# Reshaping a minibinder against a Wzt C-terminal domain

The starting design is a helical minibinder of 66 residues, modelled with its second and third helices lying against strands of the target, a Wzt C-terminal domain-containing protein from Blastomonas.

Target sequence, which may be one domain of the protein: MARAHFNRKEPVLRRMIGHINDLVLIDAEGSICGPTVAVGSRLTLTAQIRALCDVQKPHFGLMITAQEDAIVAAVSNTMLGEPDVPLRAGEELTVGFTFDLPLTRGDYFIDFGLAEAAGESLDVLEWRRGVSHLVVTNSSNATGIVDTRAVYRRS

Starting binder: DEELRRRIAEARRELEERGPEYSEDDFDAAFDTLKRFFAEAGDDPELREEAHAYFRLINQFRREAQ

Predicted complex (target, then binder):
């Protein structure tokens, strides 16, 4: 799910389908963590959301970006094969994503959002940039984005 | 780096003074500025901490705007 740039002159219902009340980044032991995390950490981002209108096919997504808005990873409930459970106005829910960070050292940012399917495309209804900052440490000095954890051998 | 520190301090003051009036577009612009601050700060721990303070402030005002 890519972040879409768009002009929001539409009715409030299209722009304000969800209110993100709380965003927490949790490590594998259940403790609040960040911004500094070790390479290969397994993290959970949770968001408490209040639906402001009815949404028939909600897509929740997170995106991890690096400097200059390079997309490192993007995932949604539908990409993971989870169902589109409709939302009713006023409904409160918790959405969580658990993921690994096999990334080289550096600064990364998490964006979180909600979209609704519109034919073969997505209508981005709420997108929050920079909900979390990650500083990945203990990575090798290898370059690129993915830390493959390569092992060298000579014989 | 003294110039970057001054720019971060100015960004913080602007946000502290006008943050309650920020639109979502204003917050997005502030976030873009923050990413530039991190890129320019490199590995300088003092400058990175100042950029972190600005980041926390952006998120504080964004949360309060809802």
């Amino acid at each position: 799910m890519a972040r879409a740039h768009f002009n929001r002159k539409e009715p409030v219902l299209r722009r304000m389908i969800g209110h993100i009340n709380d965003l927490v980044l949790i490590d594998a032991e259940g403790s609040i963590c960040g911004p500094t995390v070790a390479v290969g950490s397994r993290l959970t981002l949770t968001a408490q959301i209040r639906a402001l209108c009815d949404v028939q096919k909600p897509h929740f997504g997170l995106m991890i970006t690096a400097q200059e808005d390079a997309i490192v990873a993007a995932v949604s409930n539908t990409m993971l094969g989870e169902p589109d459970v409709p939302l009713r106005a006023g409904e409160e829910l918790t959405v969580g994503f658990t993921f690994d960070l096999p990334l080289t050292r550096g600064d990364y940012f998490i964006d979180f959002g909600l979209a609704e399917a519109a034919g073969e495309s997505l209508d981005v209804l709420e997108w929050r940039r920079g909900v979390s900052h990650l500083v990945v440490t203990n990575s090798s000095n290898a370059t690129g984005i993915v830390d493959t954890r390569a092992v060298y051998r000579r014989s | 780096d003294e110039e970057l520190r001054r720019r971060i301090a100015e960004a913080r003051r602007e946000l502290e003074e006008r943050g309650p009036e920020y639109s979502e577009d204003d917050f997005d612009a502030a976030f873009d500025t923050l990413k530039r601050f991190f890129a320019e700060a490199g590995d300088d721990p003092e400058l990175r901490e100042e950029a972190h303070a600005y980041f926390r402030l952006i998120n504080q005002f964004r949360r309060e705007a809802q």

Every structure and every effect on binding here comes from computation, and none has been measured.

The binder's F31, F38 and F55 cover a patch formed by target F109, R129, G130 and H133. Around them, binder D32, K35 and R48 form salt bridges with target R129, D69 and D107, respectively. Binder H52 rests on target P35 and H133, while R62 and Q66 add hydrogen bonds near the binder's C-terminus.

Each variant is made from, and compared with, the best design so far, called the template. Residues belong to the binder unless marked as the target's.

## 1. D32->E/F38->I

Q: D32 pairs with target R129, and F38 lies against target F109 and H133. What do a longer acid and a branched aliphatic side chain do here?

A: Predicted affinity is essentially unchanged, so the starting design remains the template. E32 keeps the salt bridge, and I38 touches the ring's former partners plus target D107. Position 38 apparently need not be aromatic.

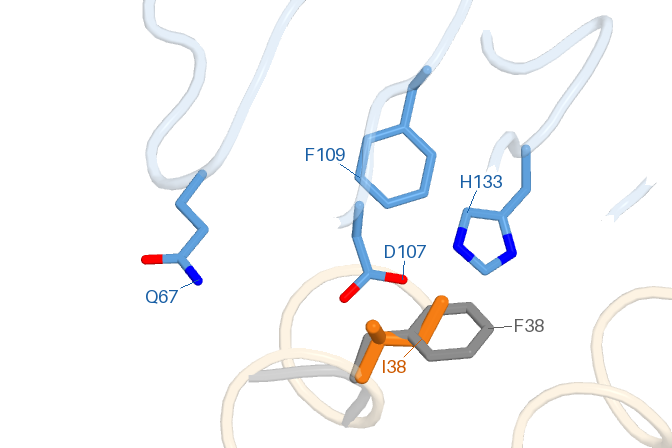
F38->I beside target D107, F109 and H133, with the old side chain gray, the new one orange and target residues blue. The close-ups each come from a single predicted structure, whose polar contacts are dashed; some don't hold up in repeat predictions, and the text doesn't count them.

## 2. K35->T

Q: K35 forms a salt bridge with target D69 and leans on target F109, close to the like charge of target R129. Can threonine stand in?

A: The modelled interaction gets weaker, and the binder has no reliable placement. Threonine, short and neutral, probably cannot replace either lysine's reach or its charge pairing.

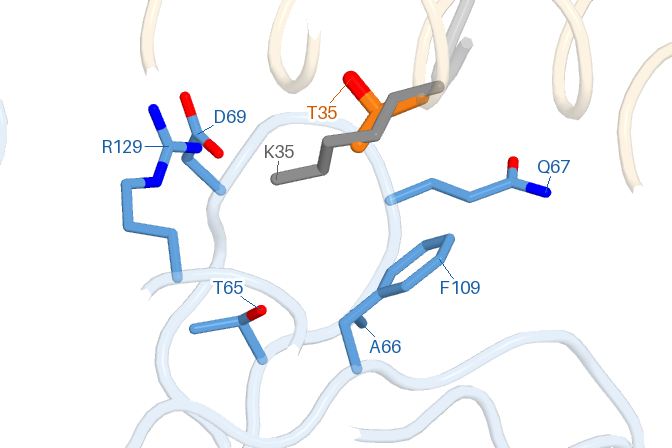
K35->T with target D69, F109 and R129.

## 3. F38->K/Q66->L

Q: F38 covers target F109 and H133, while Q66 hydrogen-bonds to target H19. What if the first becomes charged and the second nonpolar?

A: Predicted affinity falls, and the pose is too uncertain to read. A charge on the aromatic patch may be costly, but leucine also lacks glutamine's hydrogen-bonding amide, and the effects cannot be separated.

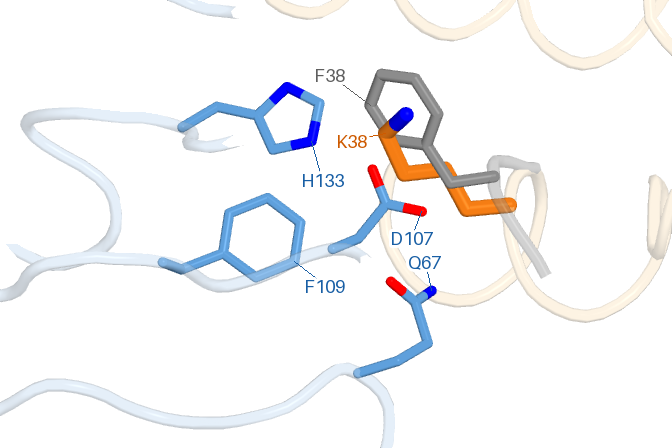
F38->K near target D107, F109 and H133.

## 4. F31->I

Q: The ring of F31 touches target F109, R129 and G130. How does the smaller isoleucine fare?

A: Predicted affinity rises sharply, and this variant becomes the template. I31 still meets target R129 and G130 but no longer reaches target F109. A compact hydrophobic side chain may let the helix settle better, though the contacts alone do not explain so large a gain.

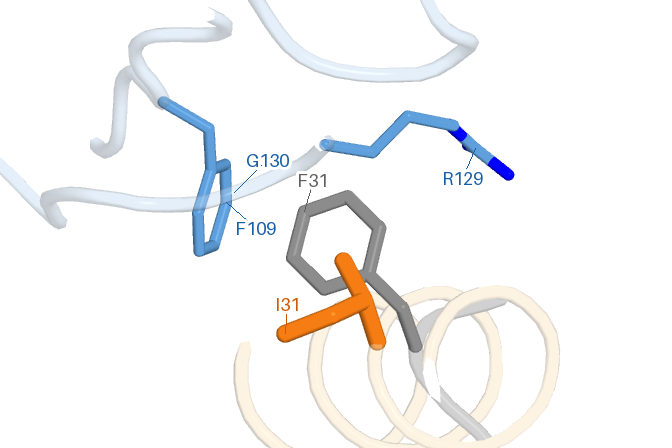
F31->I against target F109, R129 and G130.

## 5. F38->H/R48->Y

Q: F38 sits on target F109 and H133, and R48 pairs with target D107. What happens with histidine and tyrosine in their places?

A: The modelled interaction gets much weaker, leaving no dependable pose. Tyrosine cannot form the salt bridge, and histidine is more polar than phenylalanine. Either or both could be responsible.

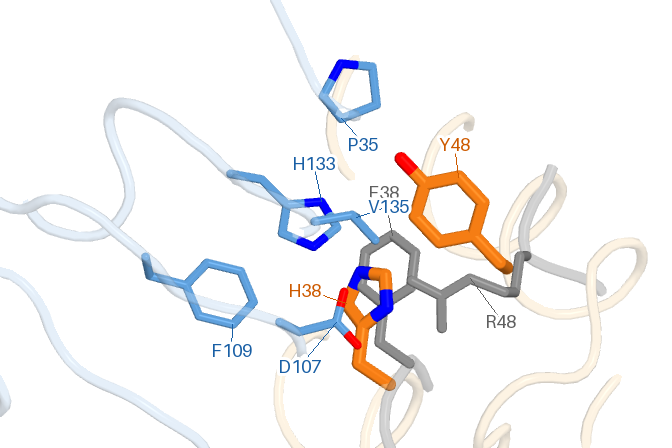
F38->H/R48->Y with target D107, F109 and H133.

## 6. K35->E

Q: K35 pairs with negative target D69 but also lies near positive target R129. What does reversing its charge do?

A: Predicted affinity falls steeply, and the binder cannot be placed with confidence. Turning attraction to target D69 into repulsion likely outweighs any benefit from target R129.

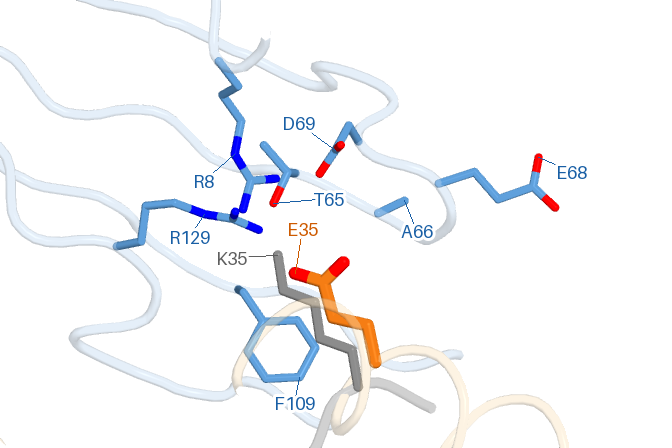
K35->E among target E68, D69, F109 and R129.

## 7. R62->V/Q66->L

Q: In this template, R62 lies along target R128 and hydrogen-bonds to the backbone of target R129, while Q66 bonds to the backbone of target I20. How do nonpolar replacements compare?

A: They give a weaker modelled interaction. V62 finds no lasting partner, L66 moves against target R128, and I31 loses its contact with target R129. The new packing seems a poor exchange for the hydrogen bonds.

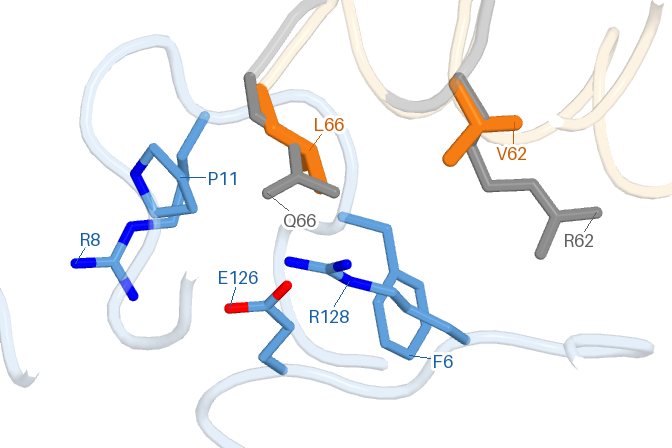
R62->V/Q66->L near target F6, R8 and R128, with the old binder overlaid on the new pose.

## 8. I31->L/F38->V

Q: I31 contacts target R129 and G130, and F38 contacts target F109 and H133. What if both stay hydrophobic but change shape?

A: Predicted affinity falls. L31 keeps the same partners, V38 touches target D107 and H133 but misses target F109, and D28 comes away from target R129. Valine may be too short to span the patch, although leucine could contribute to the loss.

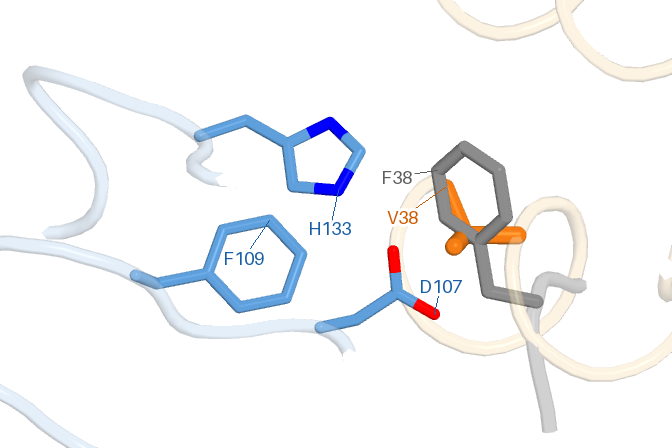
F38->V beside target D107, F109 and H133.

## 9. Y22->F/L34->A

Q: Y22 sits in a loop without steady target contact, and L34 in helix 2 only grazes target F109. Does trimming them matter?

A: The modelled interaction gets stronger, and both replacements join the template. Neither new residue holds on to the target, but helix 3 gains contacts: H52 hydrogen-bonds to target H133, F55 reaches target F109, and N59 bonds to the backbone of target G130. Less bulk may let that helix seat more closely, though neither replacement can be credited alone.

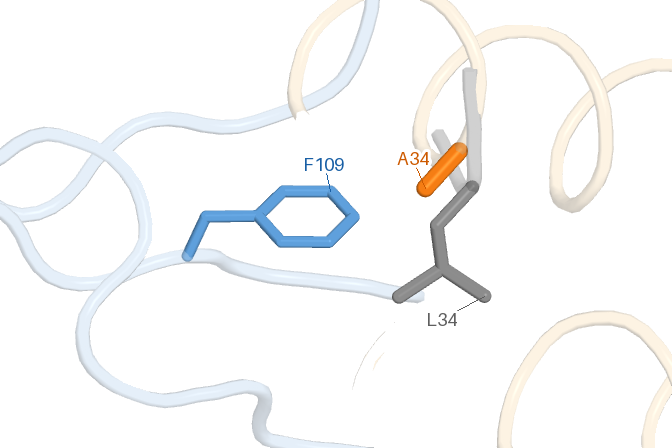
L34->A next to target F109.

## 10. D25->Q/D28->L

Q: D25 has no regular target partner, whereas D28 forms a salt bridge with target R3 and touches target R129. What follows from removing both charges?

A: There is a large fall in predicted affinity. Q25 remains unengaged, and L28 keeps the contact with target R129 but loses the bridge. Negative charge probably suits this arginine-bearing part of the target.

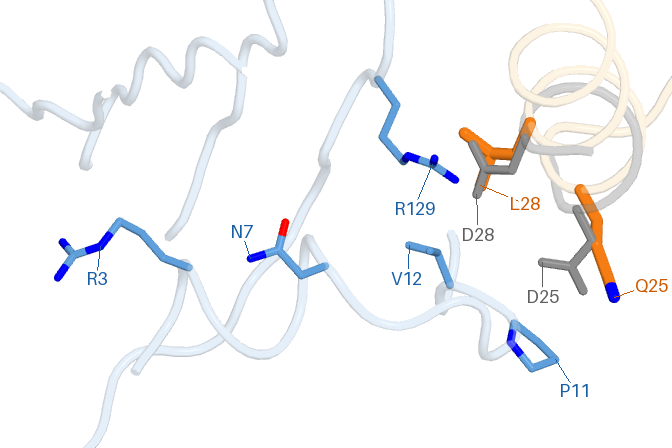
D25->Q/D28->L near target R3, N7 and R129.

## 11. K35->R/H52->I

Q: K35 engages target D69 and F109, while H52 rests on target P35 and hydrogen-bonds to target H133. How do arginine and isoleucine perform?

A: The modelled interaction becomes far weaker. R35 keeps lysine's contacts and adds hydrogen bonds to target T65 and the backbone of target A66. I52 retains target P35 but loses the bond to target H133. That loss may matter, as may fitting a bulkier positive group beside target R129.

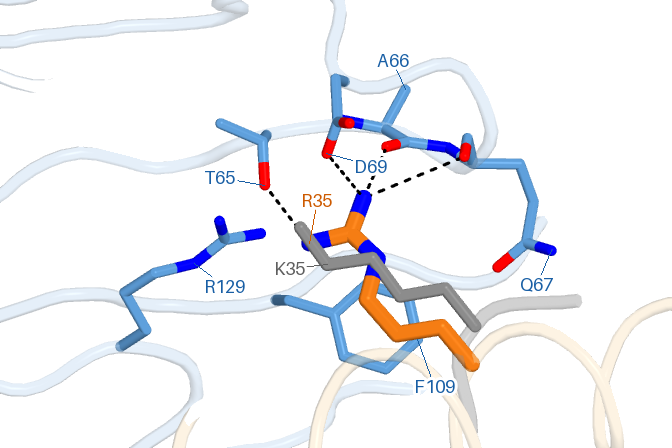
K35->R with target T65, A66, D69, F109 and R129.

## 12. D1->S/E24->V

Q: D1 makes no steady target contact, and E24 in helix 2 just brushes target R14. What comes of exchanging these acids for serine and valine?

A: Predicted affinity rises, making this the new template. S1 stays free, V24 settles against target R14, and R62 gains contact with target R128. Valine's packing is a plausible cause, but an effect of S1 cannot be excluded.

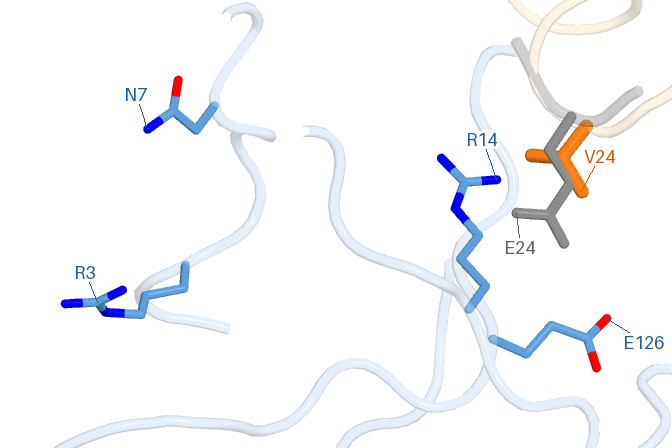
E24->V near target R3, R14 and E126.

## 13. A39->G/F55->Y

Q: A39 lightly touches target Q67, and F55 nestles against target F109, G130, S132 and H133. What if one loses a methyl group and the other gains a hydroxyl?

A: The modelled interaction weakens. Y55 hydrogen-bonds to the backbone of target G130, S132 and H133 but leaves target F109, and N59 loses its bond to target G130. The new bonds may not repay those losses, and glycine may also loosen helix 2.

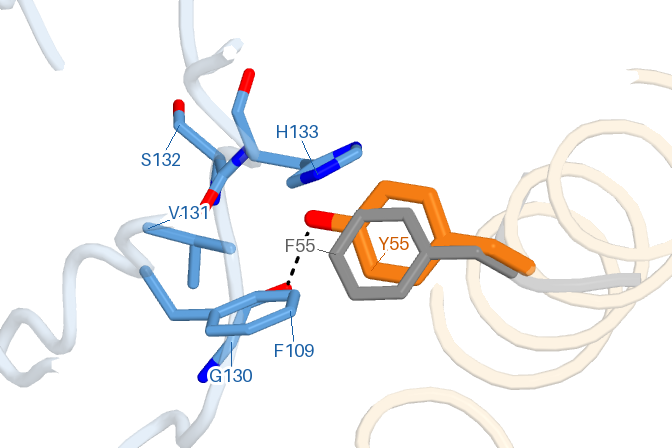
F55->Y against target F109, G130, S132 and H133.

## 14. F38->E/Q66->T

Q: F38 covers target F109 and H133, and Q66 now hydrogen-bonds to target R128 and the backbone of target I20. What do an acid and a shorter polar residue bring?

A: Predicted affinity falls markedly, and no trustworthy pose emerges. Glutamate probably suits neither the aromatic patch nor nearby target D107, while threonine may not reach glutamine's partners.

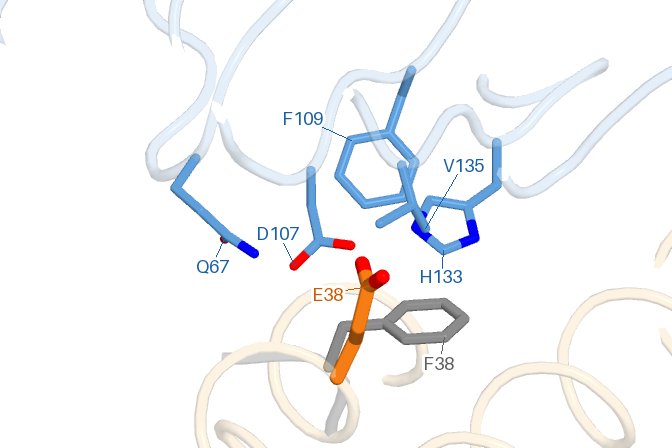
F38->E near target D107, F109 and H133, with the variant overlaid on the earlier design's pose.

## 15. K35->R/P45->E

Q: K35 meets target D69 and F109, while P45 in helix 3 has no stable target contact. How does arginine fare when accompanied by glutamate at 45?

A: A much weaker modelled interaction results. R35 keeps lysine's partners and bonds to target T65, E45 finds no steady partner, and V24 loses target R14. The contacts hardly explain the size of the drop. Both variants with R35 fare badly, which casts suspicion on arginine, though neither isolates it.

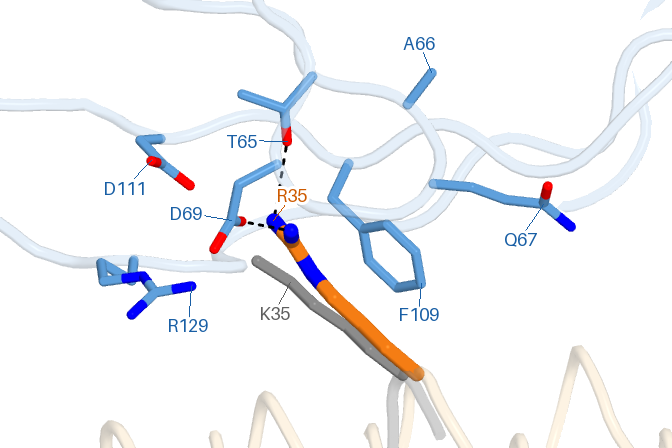
K35->R among target T65, D69, F109 and R129.

## 16. K35->N

Q: K35 extends past target F109 to pair with target D69. Can a neutral amide take over?

A: Predicted affinity falls a long way, and the binder's position becomes uncertain. Like threonine, asparagine probably lacks the length and charge this site favors.

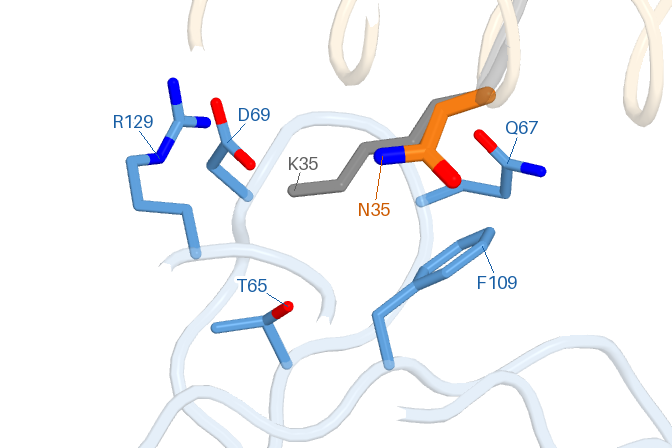
K35->N near target D69, F109 and R129, with the variant overlaid on the earlier design's pose.

## 17. R63->D

Q: R63, near the end of helix 3, only skims target N21. What does the opposite charge do here?

A: The modelled interaction gets stronger, and the replacement is kept. D63 forms a salt bridge with target R128, although V24 leaves target R14 and R62 loses a hydrogen bond to the backbone of target G130. The charge pairing apparently outweighs those losses.

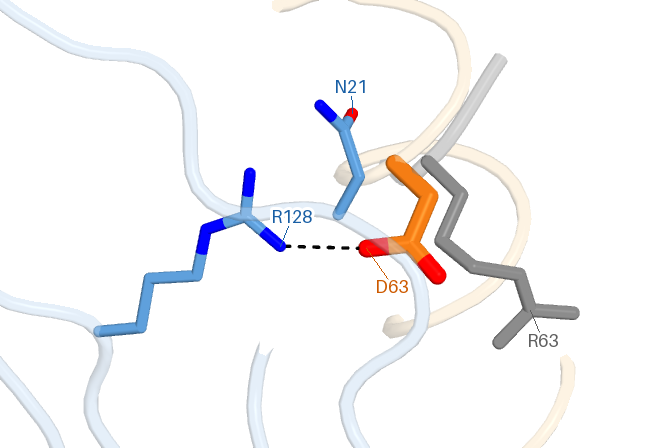
R63->D with target N21 and R128.

## The resulting design

The best design overall is variant 17: SEELRRRIAEARRELEERGPEFSVDDFDAAIDTAKRFFAEAGDDPELREEAHAYFRLINQFRDEAQ

It carries D1->S/Y22->F/E24->V/F31->I/L34->A/R63->D. Its predicted affinity is far above that of the starting design, and its interface is modelled with confidence.

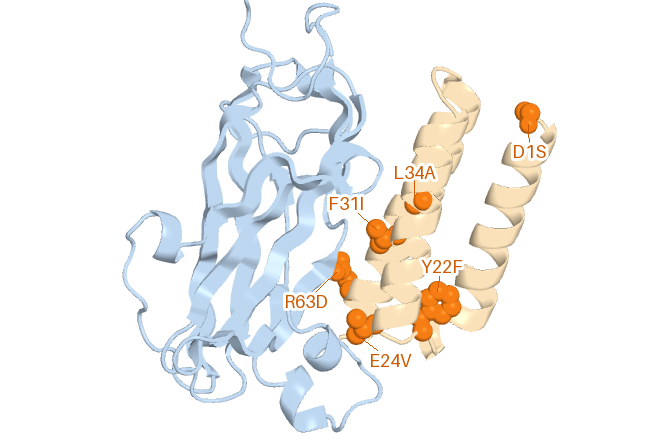
The whole final complex, with the target pale blue, the binder pale orange and side chains that differ from the start shown as orange spheres.

## What this target wants from a binder

The predictions favor a hydrophobic center over target F109, G130 and H133. Isoleucine at binder position 31 gives the clearest gain, alongside phenylalanine at 38 and 55. Isoleucine at 38 appears tolerable, whereas variants with valine, histidine or a charge there all lose predicted affinity, each in company with another replacement.

Around that center, the predictions favor matched charges: lysine at 35 for target D69, arginine at 48 for target D107, an acid at 32 for target R129, and aspartate at 63 for target R128. They also favor keeping the D25/D28 pair and the polar H52, N59, R62 and Q66. At the margins, F22 with A34 and S1 with V24 are favored as pairs.

The modelled results argue against replacing K35, making the center more polar, or turning the C-terminal hydrogen-bonding residues nonpolar. Extra hydrogen bonds are no guarantee either, since the variants with R35 or Y55 add them and still fall in predicted affinity.